Antibody Fv design against small ribosomal subunit protein uS8

The target is small ribosomal subunit protein uS8 from Mesangiospermae: MVRISVLNDALKSMFNAEKRGKRQVMIRPSSKVIIKFLIVMQKHGYIGEFEYVDDHRSGKIVVELNGRLNKCGVISPRFDVGVKEIEGWTARLLPSRQFGYIVLTTSAGIMDHEEARRKNVGGKVLGFFY

The starting Fv, with each chain numbered sequentially: VH: QVQLQESGPGLVKPSETLSLTCTVSGFTISYYFFHWVRQAPGKGLEWLGVIFDEEVKWYNTPFTSRLTISVDTSKNQFSLKLSSVTAADTAVYYCARLRFLKVFHWGQGTLVTVSS VL: EIVLTQSPDFQSVTPKEKVTITCRASQSVGRRLHWYQQKPDQSPKLLIKHATELESGIPSRFSGSGSGTDFTLTINSLEAEDAATYYCQQMGRFSATFGQGTKLEIK

Structure prediction before any mutation:
């Protein structure tokens, strides 16, 4: 529950900063879930580099923005999604089949819906970005 | 004082598994990316792989079948296992932390010799 | 995969001379190129980060230049203690690539 609220605030900050044309955004507090979500976003080129900074409190993450992020958000509650149900979720959340990504938390880790399909694993819906 | 220290056997027999541990002092290993790099005698630096946690890790392509990197947050350690070693795996092995925008903070290095 | 090629592989140099080492990337890496010095039996030591930024505690005789694919490390007045092997390094997402190294020796 606390992790969902922290992730939601982080993604909201990123979306708002991108909308205002900022070149970077600071996310605090940090969490492993946030970092893993950022890894997926960076994998697909929606953000630039990011770095964890120890501020001797809860930590912070500096994220470079590159103007490619149109929207991102958390899905609450974290609905169960089988491999066969992924297509339906892409139709509901993404602007098209080939644009944007759903991020899942699975037994094999946090990954996008394409990796989940390739690995034939289901999980819970965490969020999306496009 | 922040330190990364490699440890493990200095001699390993061919076909066996090379096993090393990096002990981190001065900070907890959570939220950081840790790397293994090696250097054969008289040769250059070779990146082996990286770990964030057991769910997030990547290996250099030539090593994907033989290399395992692990983390133990309770001991503040991460480790490397390289199976089926040959004389070509003789090298100084470094652990390193990612710092700033993708520059390394290196351990001291430990020589591992693969010999009968 | 990005390949970093250094030049020269080896150079024997007289103290007080200017030394130039180059690093060429197979693809543009922007300014994400770093320079390390390694002395025998020691771990690599960071000299220059982001192509041109001198690391704290590094003598000002060291400088870096370049961006994209062509990068240069310069030692303006070589000291005896600068005898070492020098590596350029870039990092992709979380994987690293090193140049093959340039060994400097003192005549």
């Amino acid at each position: 529950m606390v992790r969902i609220s922290v992730l939601n605030d982080a993604l909201k900050s990123m979306f708002n900063a991108e909308k205002r044309g900022k070149r970077q955004v600071m996310i605090r507090p940090s969490s492993k879930v946030i970092i893993k979500f950022l890894i997926v976003m960076q994998k697909h080129g929606y953000i630039g580099e990011f770095e964890y900074v120890d501020d001797h409190r809860s930590g912070k993450i500096v994220v470079e923005l590159n103007g490619r992020l149109n929207k991102c958000g958390v899905i609450s509650p974290r609905f169960d999604v089988g491999v066969k149900e992924i297509e339906g979720w892409t139709a509901r959340l993404l602007p098209s089949r080939q644009f944007g990504y759903i991020v899942l938390t699975t037994s094999a880790g946090i990954m996008d819906h394409e990796e989940a399909r390739r690995k034939n694993v289901g999980g819970k819906v965490l969020g999306f970005f496009y | 004082q922040v330190q990364l220290q490699e440890s493990g056997p200095g001699l390993v027999k061919p076909s066996e598994t090379l096993s090393l541990t990096c002990t981190v002092s001065g900070f907890t290993i959570s939220y950081y990316f840790f790397h293994w790099v090696r250097q054969a005698p008289g040769k250059g630096l070779e990146w082996l792989g990286v770990i964030f946690d057991e769910e997030v890790k990547w290996y250099n392509t030539p090593f994907t079948s033989r290399l395992t990197i692990s983390v133990d947050t309770s001991k503040n350690q991460f480790s490397l296992k390289l199976s089926s070693v040959t004389a070509a795996d003789t090298a100084v092995y470094y652990c390193a932390r990612l710092r700033f925008l993708k520059v390394f903070h290196w351990g001291q290095g430990t020589l591992v010799t693969v010999s009968s | 995969e990005i390949v970093l090629t250094q030049s020269p592989d080896f150079q024997s140099v007289t103290p007080k001379e200017k030394v130039t080492i180059t690093c060429r990337a197979s693809q543009s890496v922007g300014r994400r190129l770093h320079w390390y010095q390694q002395k025998p039996d020691q771990s690599p030591k960071l000299l220059i980060k982001h192509a041109t930024e001198l690391e704290s505690g590094i003598p000002s005789r060291f400088s870096g230049s370049g961006s994209g694919t062509d990068f240069t490390l310069t030692i303006n007045s070589l000291e005896a203690e600068d005898a070492a092997t020098y590596y350029c390094q870039q990092m992709g997402r979380f994987s690293a690539t090193f140049g093959q190294g340039t060994k400097l020796e003192i005549k």

All structures and outcomes here are computed rather than measured, and real binding may differ.

The heavy-chain Y32H + light-chain G92I mutant's predicted affinity for the target increases. His32 rests against target Tyr52 as the tyrosine did, and neither Gly92 nor Ile92 keeps a steady contact. Elsewhere, light-chain Phe94 reaches target Gln42, while heavy-chain Lys102 loses its salt bridge to target Glu49. These contacts do not clearly explain the gain. This mutant becomes the working design.

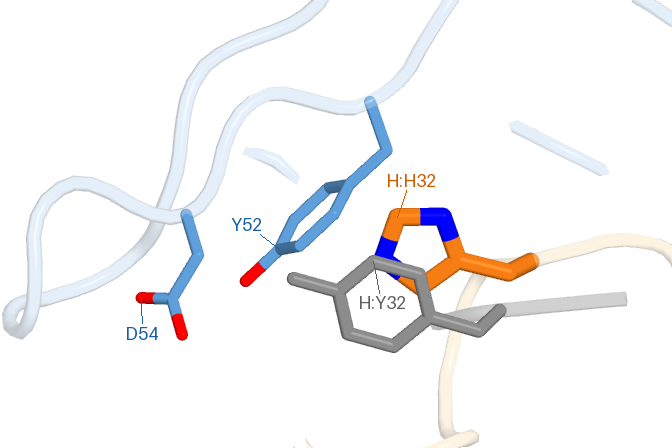
Heavy-chain Y32H, with the old side chain in gray, the new one in orange, and target Tyr52 and Asp54 in blue. Each close-up shows one of several predicted models, with close polar atoms joined by dashes; a bond that most other predictions lack is treated as absent in the text.

The heavy-chain W58G + light-chain R32K + light-chain F94I mutant is predicted to bind less strongly. Lys32 preserves the arginine's salt bridges to target Glu49 and Glu64. However, Gly58 gives up the tryptophan's contact with target Ile39, and Ile94 only grazes target Gln42, where the phenylalanine covered Ile39, Gln42 and Phe50. Removing the aromatic rings around Ile39 is the likeliest cost.

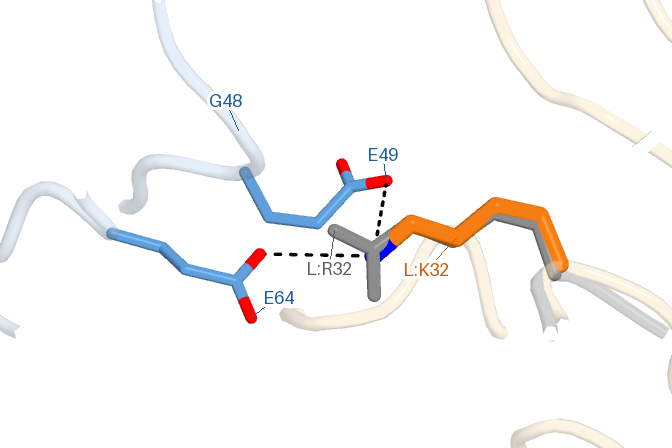
Light-chain R32K beside target Gly48, Glu49 and Glu64.

Consider heavy-chain L101A, which is expected to leave binding about the same. Leu101 lies against target Glu51 and forms a backbone hydrogen bond to it, whereas alanine only brushes Glu49 and Glu51. The leucine apparently adds little overall, despite its contacts. The change is not kept.

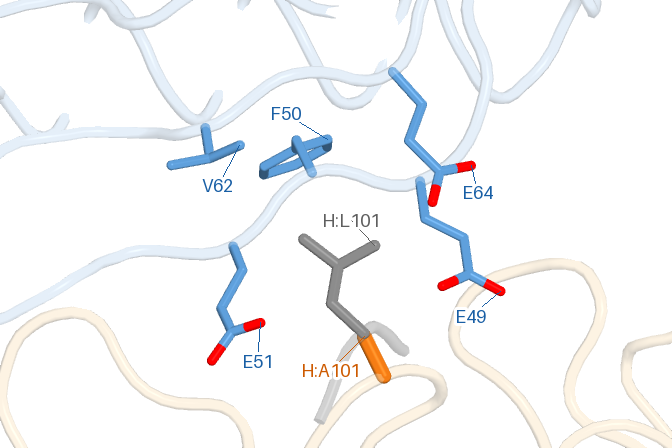
Heavy-chain L101A with target Glu49, Phe50, Glu51, Val62 and Glu64.

With light-chain R32Y applied, modelled binding is enhanced. Arg32 forms salt bridges to target Glu49 and Glu64; the tyrosine stays against Glu49 and hydrogen-bonds to Glu64. Neighbouring light-chain Arg31 now pairs with Glu64, and light-chain Arg93 gains a hydrogen bond to the backbone of target Gln42. A ring with a hydroxyl may suit this acidic surface because the adjacent arginine can supply the charge. The change joins the working design.

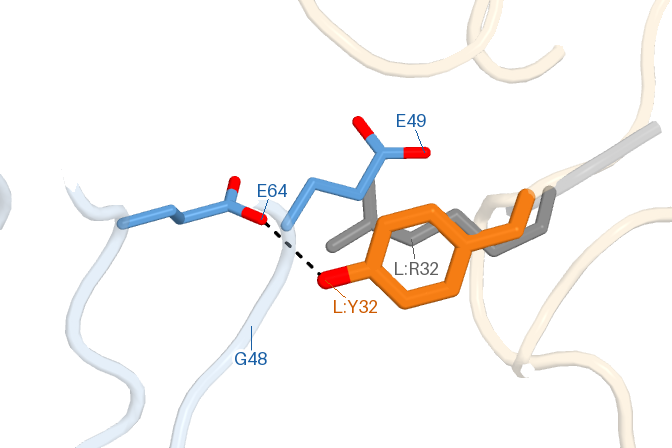
Light-chain R32Y beside target Gly48, Glu49 and Glu64.

The heavy-chain Y31F + light-chain M91H mutant, set against the working design, is a weaker predicted binder. Phe31 retains the tyrosine's contacts with target Lys32, Ile35 and Tyr52 and adds Ser31. His91 loses the methionine's marginal contact with target Glu49, light-chain His50 loses its hydrogen bond to that glutamate, and light-chain Arg93 leaves target Lys43. The losses cluster on the light chain, which casts suspicion on M91H without isolating it.

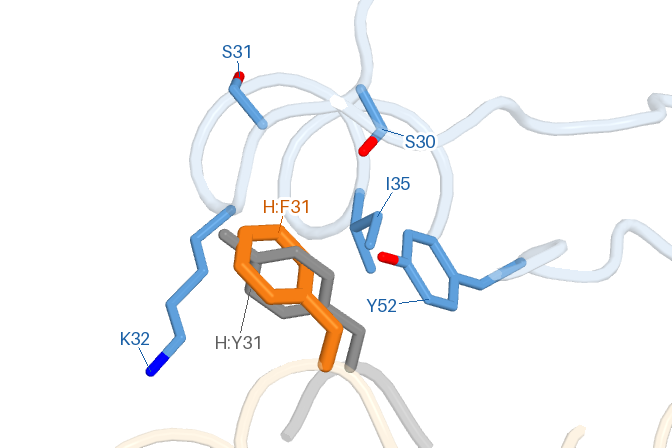
Heavy-chain Y31F among target Ser30, Ser31, Lys32, Ile35 and Tyr52.

The heavy-chain Y31F + F100N + L101F mutant's computed affinity rises. Phe31 again adds target Ser31. Asn100 gives up the old ring's packing against target Glu51 but keeps the backbone hydrogen bond. Phe101 keeps its own backbone bond to Glu51 and extends the leucine's contact with target Glu49 across Phe50, Glu51 and Val62. Heavy-chain Lys102 regains its salt bridge to Glu49 and adds a backbone bond to Glu51. A broad ring at 101 plausibly seats the loop better along the target strand, though the credit cannot be divided. All three changes are carried forward.

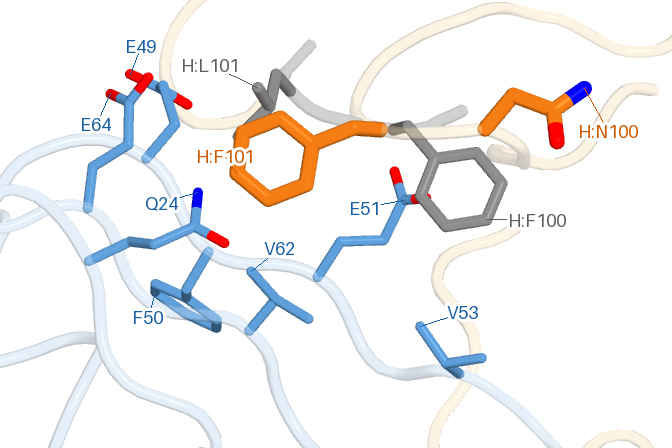
Heavy-chain L101F + F100N with target residues including Glu49, Phe50, Glu51 and Val62.

The heavy-chain F52I + light-chain R31N mutant is expected to bind far less strongly. In the working design, Phe52 lies across target Lys32, Ile35 and Lys36, and Arg31 forms a salt bridge to target Glu64. The mutant cannot be placed reliably on the target, so there are no new contacts to interpret. Losing the ring, the charge or both could be responsible.

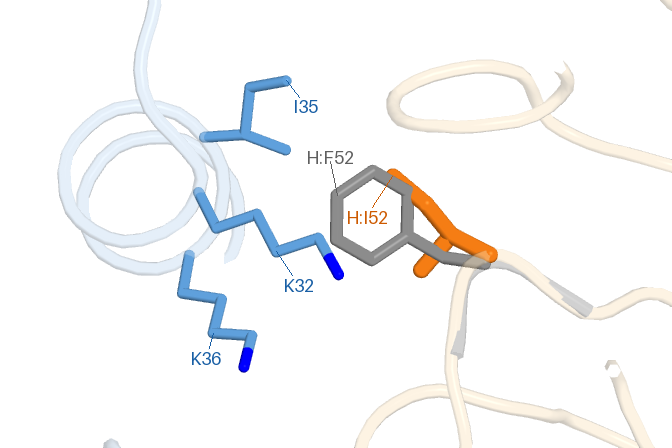
Heavy-chain F52I with target Lys32, Ile35 and Lys36.

Consider heavy-chain K102G + light-chain M91S, which worsens predicted binding. Glycine loses the lysine's packing and salt bridge at target Glu49, along with the backbone bond to target Glu51. Ser91 hydrogen-bonds to Glu49, which the methionine only skimmed, and light-chain Tyr32 gains a bond to that glutamate's backbone. These neutral bonds seem unable to offset the missing lysine and a loosened light-chain Arg93.

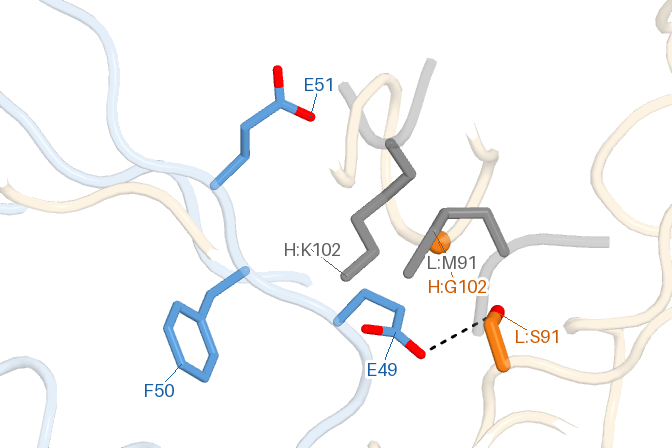
Heavy-chain K102G + light-chain M91S beside target Glu49, Phe50 and Glu51.

With heavy-chain H32R + R99H + F101H applied, computed binding is reduced. Arg32 only brushes target Tyr52 and Asp54, where the histidine rested on Tyr52, and position 99 trades a faint contact with target Glu51 for one with Gln42. Of the phenylalanine's partners, His101 retains just target Glu49, and both it and heavy-chain Asn100 lose their backbone bonds to Glu51. The smaller, more polar ring may hold the loop less well, though the other changes could contribute.

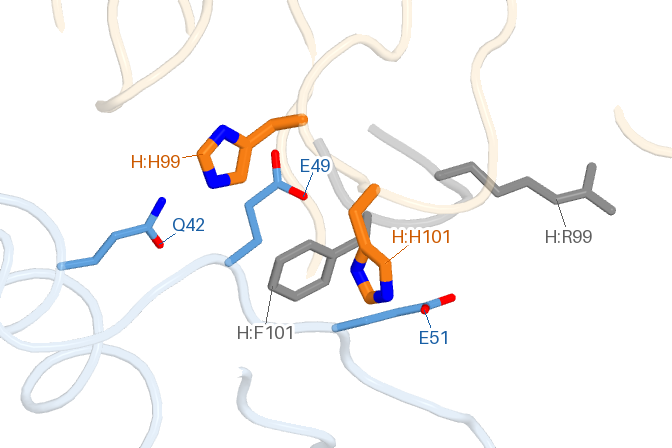
Heavy-chain F101H + R99H with target Gln42, Glu49 and Glu51, the old binder laid onto the new pose.

The heavy-chain F52I + light-chain R93K mutant is modelled as a far weaker binder than the working design. Ile52 keeps only a glancing contact with target Ile35, suggesting that a branched side chain cannot cover the helix as the flat ring does. Lys93 preserves the arginine's charge but loses its packing against target Gln42 and its backbone bond to target Glu49. Either loss may matter.

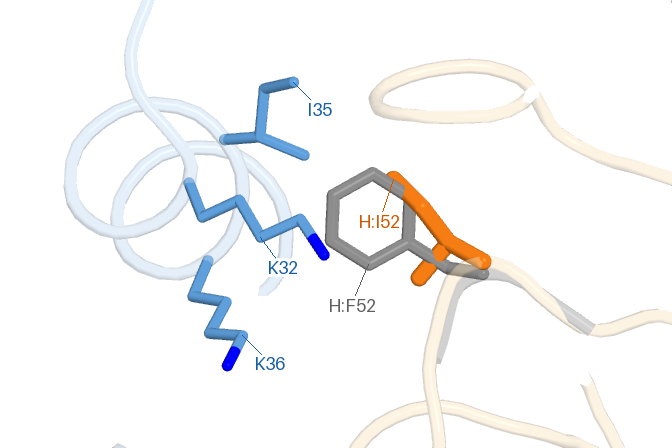
Heavy-chain F52I near target Lys32, Ile35 and Lys36.

The heavy-chain F52L + K102G mutant's predicted affinity decreases. Leu52 still meets target Lys32 but no longer Ile35 or Lys36, and Gly102 has none of the lysine's hold on target Glu49 and Glu51. A new salt bridge from heavy-chain Asp53 to target Lys32 apparently does not make up for thinner contact with both helix and strand.

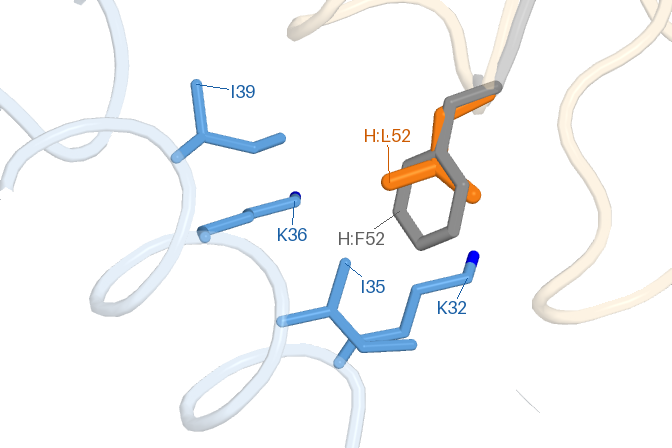
Heavy-chain F52L with target Lys32, Ile35, Lys36 and Ile39.

The heavy-chain F27K + F33M mutant is predicted to bind much less strongly. Met33 keeps target Ile39 but loses Ile35, and Lys27 loses the phenylalanine's slight contact with target Asp54. Heavy-chain Lys102 and light-chain Tyr32 and Arg93 also shed contacts. The direct losses look small for so large a drop; Phe27 may help shape its own loop, which target contacts would not reveal.

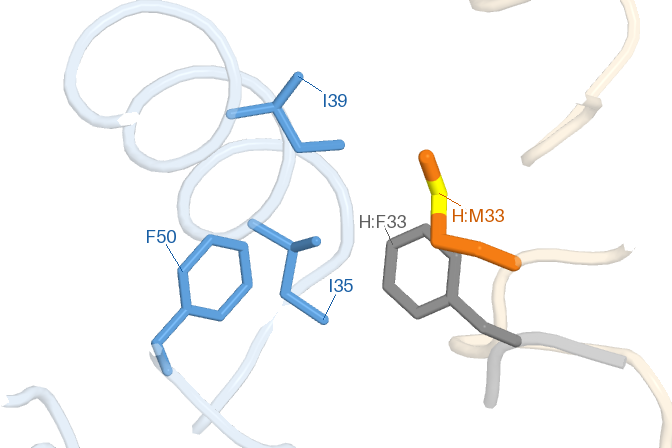
Heavy-chain F33M beside target Ile35, Ile39 and Phe50.

Consider heavy-chain K102A + light-chain R93N, which is expected to worsen binding. Ala102 scarcely reaches target Glu49, losing the salt bridge there and the backbone bond to Glu51. Asn93 settles against target Lys43 in place of the arginine's contacts with Gln42 and Glu49. Both changes remove long, positive side chains near an acidic strand, a plausible reason for the decline.

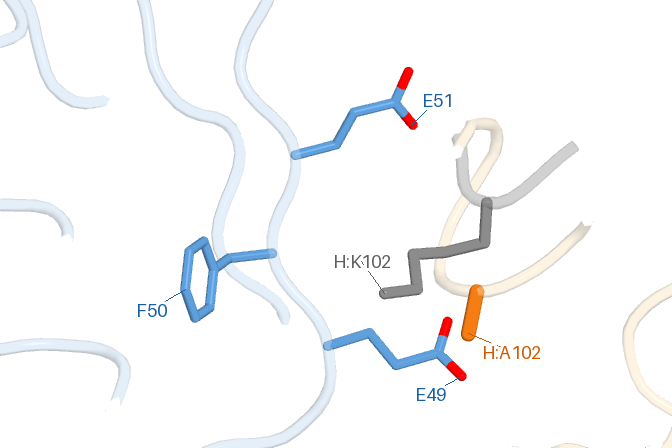
Heavy-chain K102A with target Glu49, Phe50 and Glu51.

With heavy-chain F33H + heavy-chain F101L + light-chain I92P applied, predicted binding is greatly reduced. Beforehand, Phe33 covers target Ile35 and Ile39, Phe101 spans target Glu49 to Glu51 and Val62, and Ile92 just reaches Glu49. No dependable arrangement of the mutant complex emerges. A polar ring facing isoleucines, less cover over the strand and a proline-constrained loop are all possible causes.

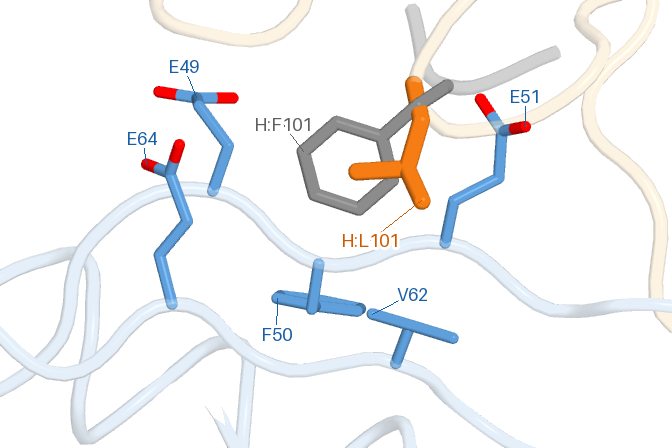
Heavy-chain F101L with target Glu49, Phe50, Glu51, Val62 and Glu64, the mutant laid onto the earlier design's pose.

The light-chain R93G mutant, set against the working design, is a weaker binder in the prediction. Glycine leaves only a trace of the contact with target Gln42 and loses the backbone bond to target Glu49. Heavy-chain Lys102 also loses its bond to target Glu51, while light-chain Tyr32 and Phe94 stop packing against target Glu64 and Gln42, respectively. As the only change, it suggests that Arg93 steadies the surrounding interface, or that glycine makes the loop too flexible.

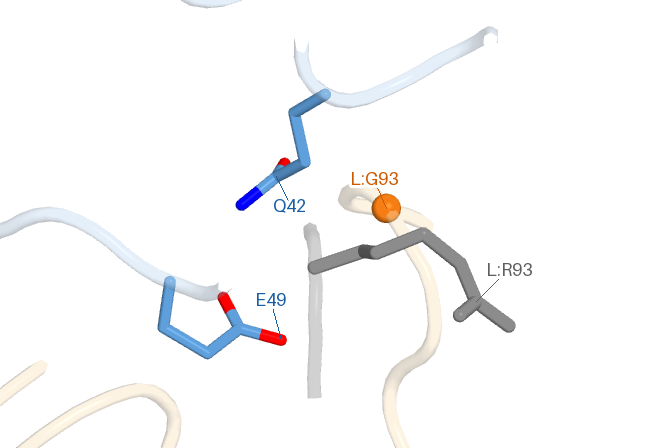
Light-chain R93G beside target Gln42 and Glu49.

The best design carries heavy-chain Y31F + Y32H + F100N + L101F and light-chain R32Y + G92I. Its interface is confidently modelled, and it is predicted to bind far better than the starting Fv.

Its sequence: VH: QVQLQESGPGLVKPSETLSLTCTVSGFTISFHFFHWVRQAPGKGLEWLGVIFDEEVKWYNTPFTSRLTISVDTSKNQFSLKLSSVTAADTAVYYCARLRNFKVFHWGQGTLVTVSS VL: EIVLTQSPDFQSVTPKEKVTITCRASQSVGRYLHWYQQKPDQSPKLLIKHATELESGIPSRFSGSGSGTDFTLTINSLEAEDAATYYCQQMIRFSATFGQGTKLEIK

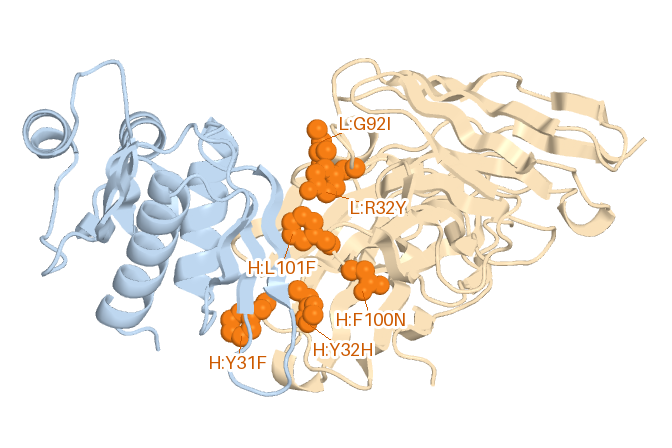
The final complex, with the target in pale blue, the binder in pale orange and the side chains that differ from the start as orange spheres.

The predictions favor aromatic cover over the target helix bearing Lys32, Ile35, Lys36 and Ile39, supplied by heavy-chain Phe31, Phe33, Phe52 and Trp58 and light-chain Phe94. Every mutant that swaps one of these rings for a non-aromatic residue or histidine fares worse, and the largest drops all involve heavy-chain 33 or 52, although always alongside other changes. Heavy-chain Asp53 and Glu55 pair with target Lys36, but their importance is untested.

Along the target's acidic strands, at Glu49, Glu51 and Glu64, the predictions favor large rings backed by positive charge: heavy-chain Phe101 beside Lys102, and light-chain Tyr32 beside Arg31. They also favor keeping the backbone hydrogen bonds from heavy-chain 100 to 102 to target Glu51, and light-chain Arg93 against target Gln42. Light-chain Tyr32 and Arg93 have the clearest support, since single changes isolate them. The changes to avoid are shrinking the rings over the helix, shortening heavy-chain Lys102 or light-chain Arg93, and replacing heavy-chain Phe101 with something smaller or more polar.